Mutations in a nanobody directed at a Methanobrevibacter winged helix-turn-helix protein

The surface covered by the nanobody lay across the short β-strands of a winged helix-turn-helix domain-containing protein from Methanobrevibacter, and extended to the neighbouring loops and helix ends. It combined a small hydrophobic patch with exposed backbone groups available for hydrogen bonding. All structures and binding effects described here were computed, not measured.

Target sequence: MLFDIPLCTIIEDEEISDEELEKLLDELEDLTDEKQDMEIISLLSRSKKRLEVLESLKNENKIPSVISKDINDSSHHISKYLKTLKESGLVVCLNENDKRYRYYSITPKGTKYLNIVKNKK

Starting nanobody sequence: QVQLQESGGGLVQPGGSLRLSCAASGSSFKYMIVGWYRQAPGKQREQVATINHQGNPYYADSVKGRFTISRDNAKNTVYLQMNSLKPEDTAVYYCNAREQGSGPGAYESWGQGTQVTVSS

In silico complex, binder last:
């Protein structure tokens, strides 16, 4: 089982075809999309507060103090929820350069998952 | 990726009005967050107005009440209606579009700009 065969030859003999590689990459992309869906649905389902923040932004751009009032929670907690939602691509800040009054918007991805979670009882 | 083309700039007297257009080409316009920015000579580029995919706007304080941003998804176009123009509004106005909001794979595109000059 042996070292008389160069490593490049062994690698080439085990090399999959371009067609097989493309099929494998397509399958991995599909599995990755399904995994992301489950992770986001879980993130929203495990925290009613994250879901309430997202729903508060459903029809209107808001600053954190308005969101805090809408869901009756502290501004510190709102900042944490917004950070998590932003990192997942569910919300976006419309004016990143103004640190006094940051306006947040739900994204199309946020609308998609809000509807999915709200329609599952 | 999206390509953006601004139009509608020009010279106007104080108190006048202009309407800027930002025409988008590409497959994703209806999912985009589109904004207008401006840059006067010697100044930093500043945000003017932004409109999200649902049509909900944000305005900078300096233009609130005078400018209106709107979108027409059928024409893949965003408009900036500028009323009660002041000399301070003189700048190059740029259209900006962001796909998918923020996060991995987000793209940002800029137009080439259109000059607005408000002068008596």
């Amino acid at each position: 089982m042996l070292f008389d065969i160069p490593l490049c030859t062994i690698i080439e003999d085990e090399e999959i075809s371009d067609e097989e590689l493309e099929k494998l990459l397509d399958e991995l992309e599909d599995l990755t999309d399904e995994k992301q869906d489950m992770e986001i649905i879980s993130l929203l389902s495990r925290s009613k507060k994250r879901l309430e923040v997202l729903e508060s932004l459903k029809n209107e751009n808001k600053i954190p103090s308005v969101i805090s009032k809408d869901i009756n929670d502290s501004s510190h907690h709102i900042s944490k929820y917004l950070k998590t939602l932003k990192e997942s691509g569910l919300v976006v800040c419309l004016n990143e350069n103004d640190k006094r009054y940051r306006y947040y918007s739900i994204t199309p991805k946020g609308t998609k998952y809000l509807n999915i979670v709200k329609n599952k009882k | 990726q999206v390509q953006l083309q601004e139009s509608g700039g020009g010279l106007v007297q104080p108190g006048g009005s202009l309407r800027l257009s930002c025409a988008a080409s590409g497959s994703s316009f209806k999912y985009m967050i589109v904004g207008w920015y401006r840059q006067a000579p010697g100044k930093q580029r500043e945000q003017v107005a932004t409109i999200n995919h649902q049509g909900n706007p944000y305005y900078a304080d300096s233009v609130k009440g005078r400018f209106t941003i709107s979108r027409d998804n059928a024409k893949n176009t965003v408009y900036l209606q500028m009323n009660s123009l002041k000399p301070e509004d003189t700048a190059v106005y740029y259209c900006n579009a962001r796909e998918q909001g923020s996060g991995p794979g987000a793209y940002e595109s800029w137009g080439q700009g259109t000059q607005v000059t408000v002068s008596s």

Residues were numbered sequentially along each chain, not by an antibody scheme. In the starting model, CDR2 supplied much of the interface. Binder N52, Q54, N56 and P57 formed hydrogen bonds in the region of target K58, N59, N61 and S105, while binder Y58 rested against target L94, N95 and Y103. Binder Y31 and H53 met target P108, and binder I33 covered target V92 and L94. Binder Q47 and R98 bonded to the backbone of target L94 and C93, respectively. Each round mutated the parent sequence, meaning the best design up to that point, and was compared with it.

Round 1 introduced N52G, and predicted affinity fell sharply. In the parent, this CDR2 asparagine hydrogen-bonded to target N61 and S105, whereas the variant could not be placed reliably on the target. Glycine has no side chain to make such bonds and also loosens the backbone, and either effect may have unsettled the loop.

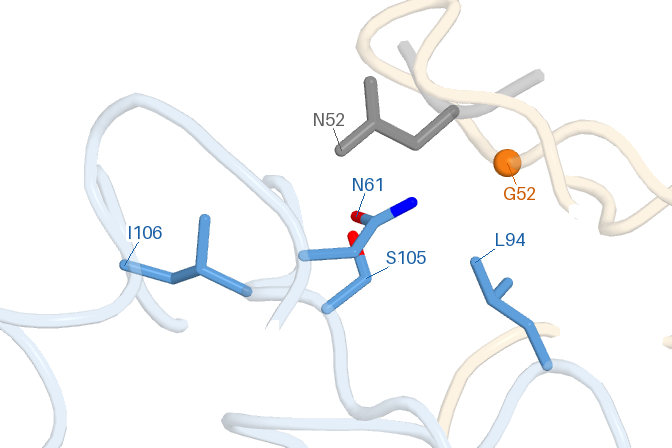
N52G is shown with target N61, L94, S105 and I106, with the old side chain in gray, the new residue in orange and target residues in blue. Only one of the repeated predictions is pictured each time, with dashes for its possible hydrogen bonds; the description keeps to bonds found in a majority of the models.

In round 2, H53S/Q54Y had a strongly negative predicted effect. Binder H53 had lain against target T107 and P108, and binder Q54 had bonded to the backbone of target K58. No dependable binding mode remained. Serine offers less packing surface than histidine, and tyrosine cannot reproduce the geometry of an amide, so either mutation could have been responsible.

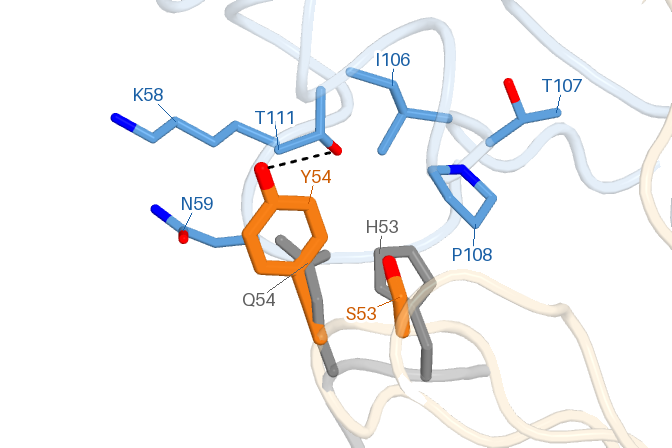
H53S/Q54Y is shown near target K58, N59, T107 and P108.

Round 3 tested H53M/P57S, which greatly lowered predicted affinity. The mutations removed the ring that met target T107 and P108, along with the proline whose backbone bonded to target N61, and the modelled complex became uncertain. Serine can make the same backbone bond but may have left CDR2 too flexible, although its effect could not be separated from that of the methionine.

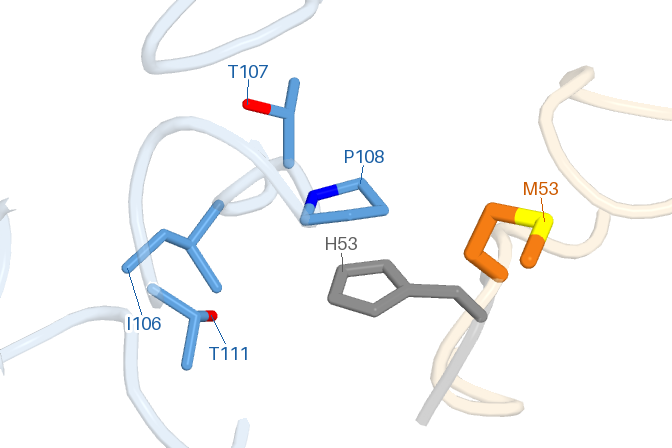
H53M is shown with target I106, T107, P108 and T111.

With N56Q/S102R in round 4, predicted affinity dropped steeply. Binder N56 had bonded to the backbone of target N59 and, through its own backbone, to target N61. Binder S102, in CDR3, had only grazed target G89 and V92. The variant had no well-defined position on the target, perhaps because the longer amide or the bulky, charged arginine fitted poorly.

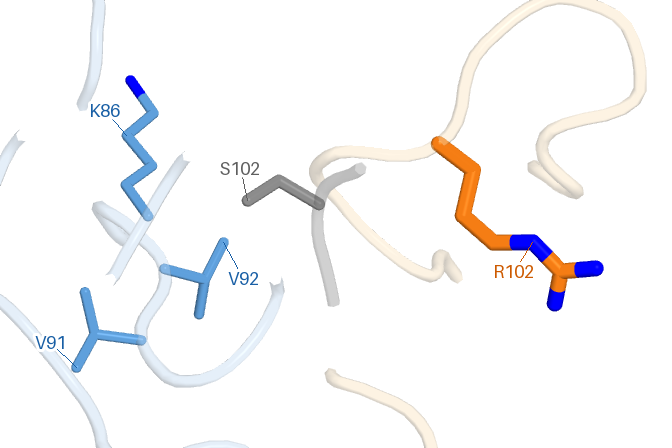
S102R is shown near target K86, V91 and V92.

Round 5 combined N52T/N56D, and the predicted effect was strongly negative. Both asparagines had belonged to the hydrogen-bond network with target N59, N61 and S105, and no reliable complex emerged without them. Threonine has a shorter reach, and aspartate replaces a hydrogen-bond donor with a negative charge near target E60. Either change could have disrupted the network.

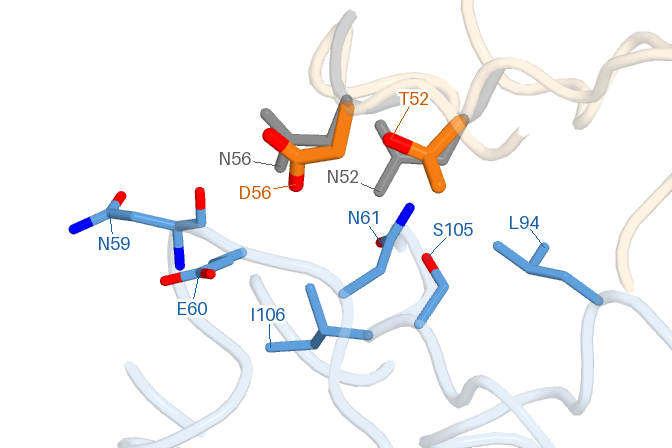
N52T/N56D is shown with target N59, E60, N61 and S105.

In round 6, S102T left predicted affinity essentially unchanged. The serine had been at the fringe of the interface near target G89 and V92, and the threonine made no persistent contact. A conservative exchange at such a lightly engaged position apparently mattered little, and the starting design remained the parent sequence.

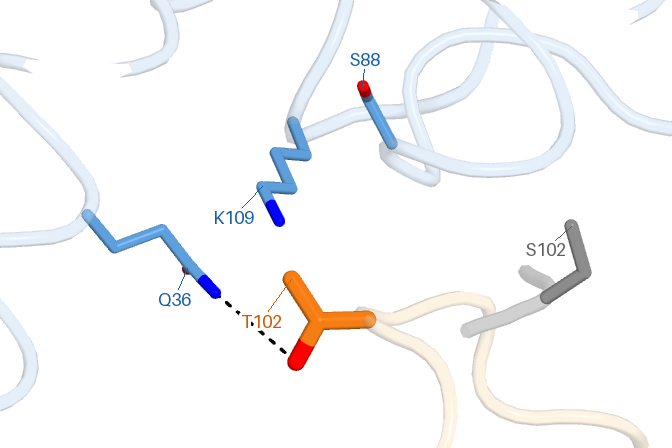
S102T is shown near target Q36, S88 and K109.

Round 7 introduced M32V/H53W, and predicted affinity rose. Binder W53 kept the packing against target T107 and P108, extended it to target T111 and added a hydrogen bond to the backbone of target I106. An indole suits such a site because it combines a broad face with an NH donor. Binder residue 32, in CDR1, had no lasting contact before or after. The contacts therefore pointed to tryptophan, although the two mutations were not tested separately. Both were carried forward.

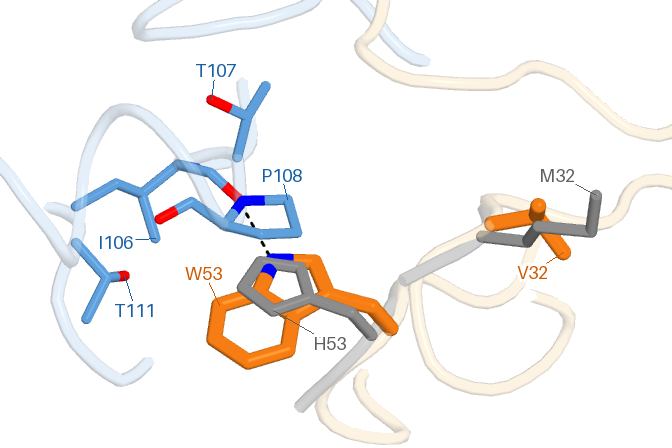
M32V/H53W is shown with target I106, T107, P108 and T111.

Q54L, in round 8, caused a large fall in predicted affinity. Leucine is close to glutamine in size but cannot form its hydrogen bond to the backbone of target K58, and the variant lacked a trustworthy binding mode. This single mutation suggested that the polar amide mattered more here than bulk.

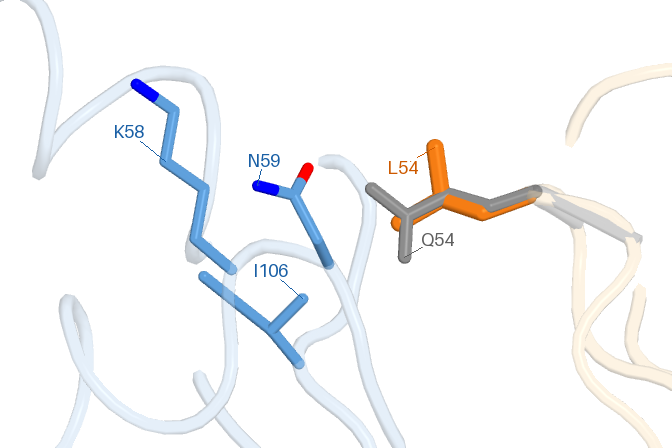
Q54L is shown beside target K58, N59 and I106.

Round 9 tested I33L/N56G/G105I, with a positive predicted effect. Packing by binder residue 33 shifted from target V92 in the parent to target L94. Binder G56 kept the backbone bond to target N61 but gave up the bond to target N59, and binder residue 105, in CDR3, remained without a stable contact. Also lost were the packing of binder T50 against target L94 and a bond from binder Y58 to target N95. These contacts did not readily explain the gain, and no single mutation could be credited. All three entered the parent sequence.

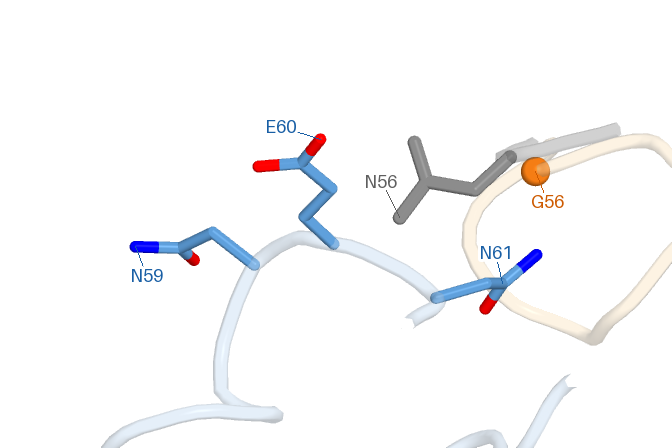
N56G is shown beside target N59, E60 and N61.

In round 10, L33E/W53A/R98N sharply reduced predicted affinity. The mutations put a charge where binder L33 had met hydrophobic target L94, removed the indole from target I106, T107, P108 and T111, and shortened the side chain that had reached the backbone of target C93. Any of these could have explained why no convincing complex was obtained.

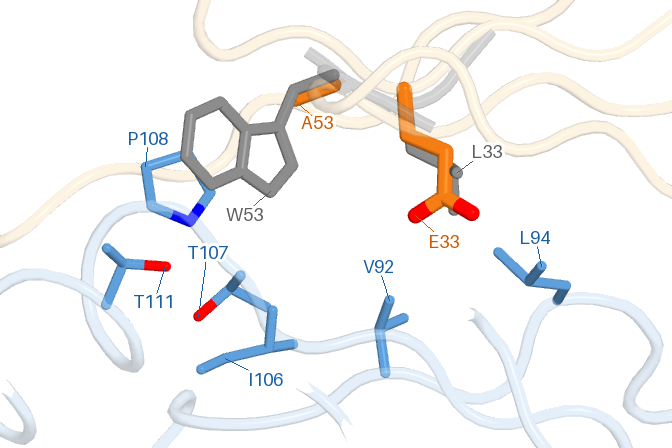
L33E/W53A is shown with target V92, L94, I106, T107, P108 and T111.

Round 11 made the single mutation Y31F, and predicted affinity increased. The CDR1 tyrosine had touched target P108, whereas the phenylalanine had no persistent contact. Elsewhere, binder V32 came to rest on target V92, and binder Q100 gained hydrogen bonds to target T107 and the backbone of target G89, while binder G56 lost its bond to target N61. Removing the hydroxyl may thus have helped indirectly, by letting CDR1 and CDR3 settle differently. Y31F was retained.

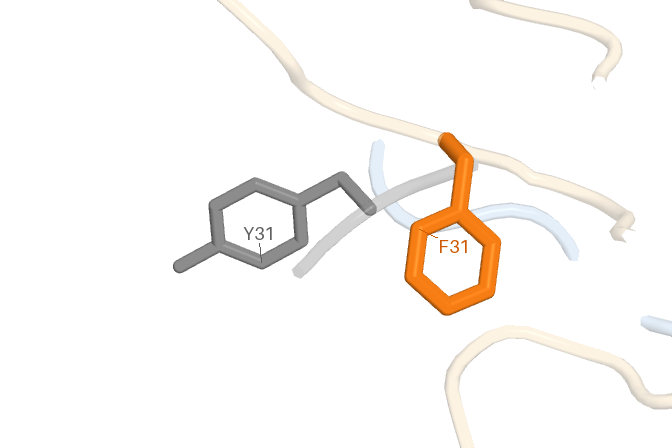
Y31F is shown with no target residue near enough to be drawn.

For R98Y in round 12, the predicted effect was strongly negative. By this stage the CDR3 arginine only brushed target V92 and C93, and the tyrosine made no lasting contact. New bonds from binder T50 to the backbone of target L94 and from binder Y58 to target D98 did not compensate. The direct contacts did not account for so large a loss, although the arginine's charge may have been useful near acidic target E96.

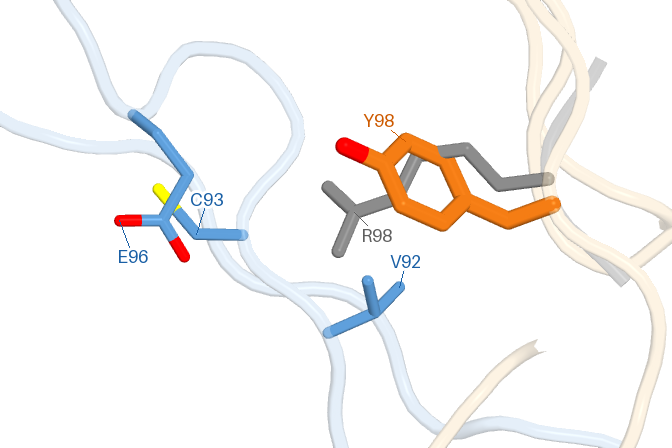
R98Y is shown near target V92, C93 and E96.

Round 13 introduced L33I/V34D/G101L, and predicted affinity fell far below that of the parent. Binder L33 had been covering target V92 and L94, while binder V34 and G101 had no regular partners on the target. The variant could not be positioned with confidence. Isoleucine at position 33 had supported a complex earlier, so a plausible but untested cause was aspartate at position 34, which probably pointed into the nanobody core.

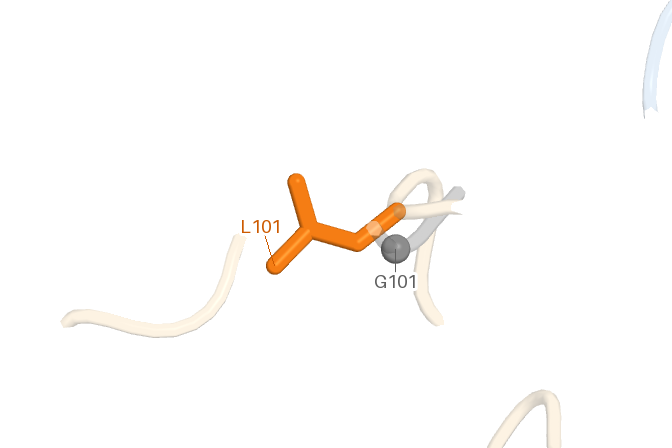
G101L is shown with no target residue within drawing range.

T50I/Y58K, in round 14, produced a steep decline in predicted affinity. Binder T50 had only skimmed target L94, but the ring of binder Y58 had lain against target L94, N95 and Y103. No reliable arrangement was found for the variant. Lysine would be a poor replacement for that flat surface, although crowding by isoleucine could also have contributed.

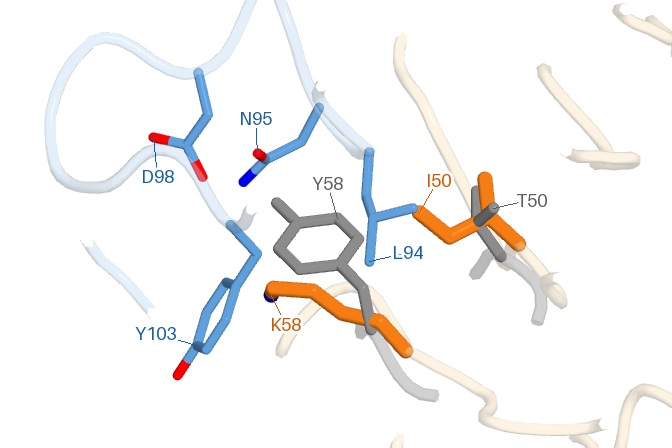
T50I/Y58K is shown with target L94, N95, D98 and Y103.

Round 15 tested L33F/R98K, which had a large negative predicted effect. Both parent residues faced the target strand containing V92, C93 and L94, the leucine closely and the arginine loosely, and the variant's placement was uncertain. Phenylalanine may have been too bulky for the patch, or lysine may have failed to stand in for arginine despite keeping its charge.

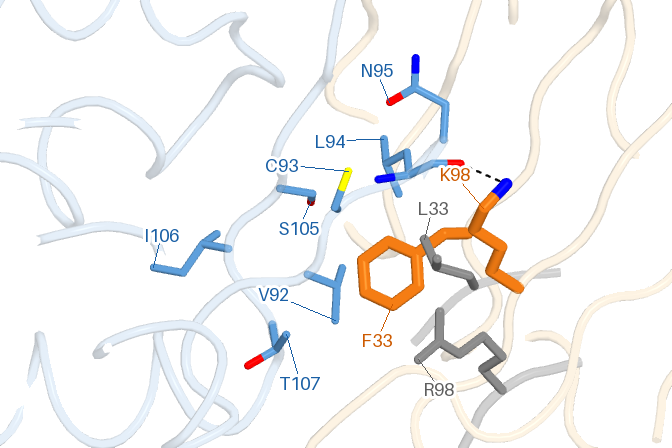
L33F/R98K is shown with target V92, C93, L94 and S105.

In round 16, S102Y/G103S/P104I lowered predicted affinity. In the parent, the backbone of binder S102 bonded to target Q36, and binder G103 and P104 made glancing contacts around target Q36, E87, G89 and K109. In the variant, binder Y102 grazed target D33, binder S103 bonded to target E29, and binder I104 leaned on target T32. Binder Q100 also lost its bond to the backbone of target G89. CDR3 appeared to have traded its former contacts for less useful ones.

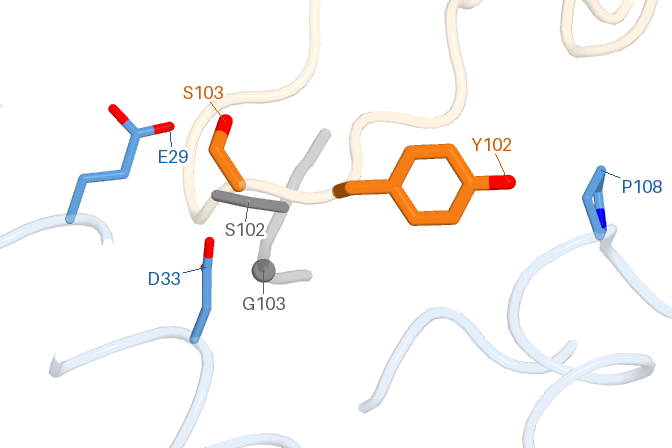
S102Y/G103S is shown near target E29, D33 and P108.

Round 17 introduced G56S, and the predicted effect was strongly negative. The glycine had lightly contacted target N61 and L94, and the serine kept only the former contact. Binder L33 lost its packing against target V92, and binder Q54 its bond to target K58. A new bond from binder T50 to the backbone of target L94 and a salt bridge between binder R98 and target E96 did not offset this. Because asparagine had been accommodated here earlier, size alone was an unlikely cause, and serine may instead have altered the CDR2 turn in this parent.

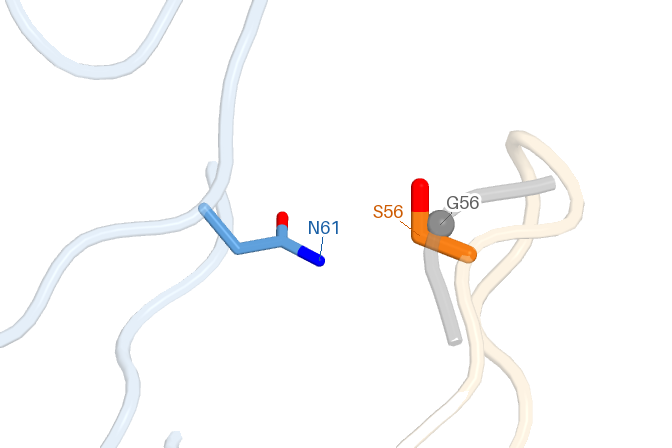
G56S is shown beside target N61.

With R98L in round 18, predicted affinity fell. Leucine lost the arginine's light contact with target V92 and C93, while binder T50 gained a bond to the backbone of target L94. The penalty was smaller than for tyrosine, but it again suggested that arginine contributed something, perhaps charge together with reach, that its direct contacts did not reveal.

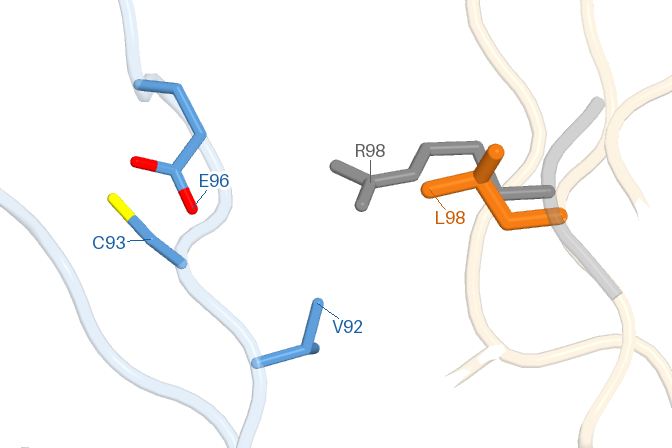
R98L is shown near target V92, C93 and E96.

The best design overall was the one obtained in round 11, which carried Y31F/M32V/I33L/H53W/N56G/G105I. Its predicted affinity was far higher than that of the starting nanobody, and its interface was modelled with confidence.

Final nanobody sequence: QVQLQESGGGLVQPGGSLRLSCAASGSSFKFVLVGWYRQAPGKQREQVATINWQGGPYYADSVKGRFTISRDNAKNTVYLQMNSLKPEDTAVYYCNAREQGSGPIAYESWGQGTQVTVSS

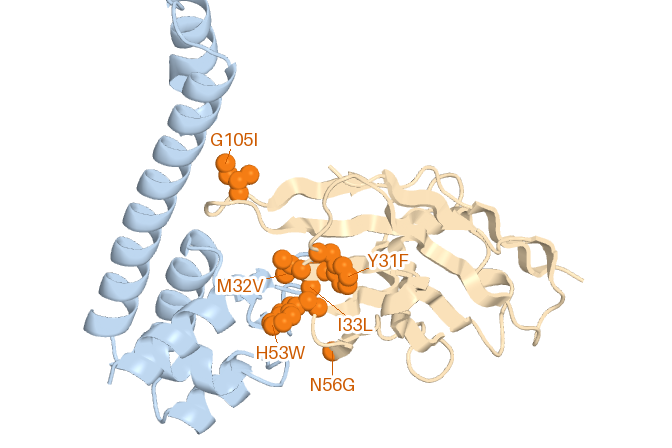
The whole final complex is shown with the target in pale blue, the binder in pale orange and the side chains that differ from the start as orange spheres.

Taken together, the predictions favored a binder that covered the target's hydrophobic patch and surrounded it with hydrogen bonds, many to the target backbone. In CDR2, they favored asparagine at 52 for target S105, tryptophan at 53 for target I106, T107, P108 and T111, glutamine at 54 for target K58, and tyrosine at 58 for target L94, N95 and Y103. Aliphatic side chains at binder 32 and 33 covered target V92 and L94. Binder Q47 bonded to target L94, binder Q100 to target G89, T107 and K109, and the backbone of binder S102 to target Q36, although positions 47 and 100 were never varied. Phenylalanine at binder 31, glycine at 56 and arginine at 98 were preferred despite little direct contact.

The predictions disfavored removing the amides at binder 52 or 54, placing serine at 56, and replacing the arginine at 98 with a hydrophobic or aromatic residue. On the weaker evidence of combined mutations, they also argued against small side chains at binder 53, charged or aromatic ones at 33, a charge at 34, loss of the ring at 58, and bulkier residues across the CDR3 tip.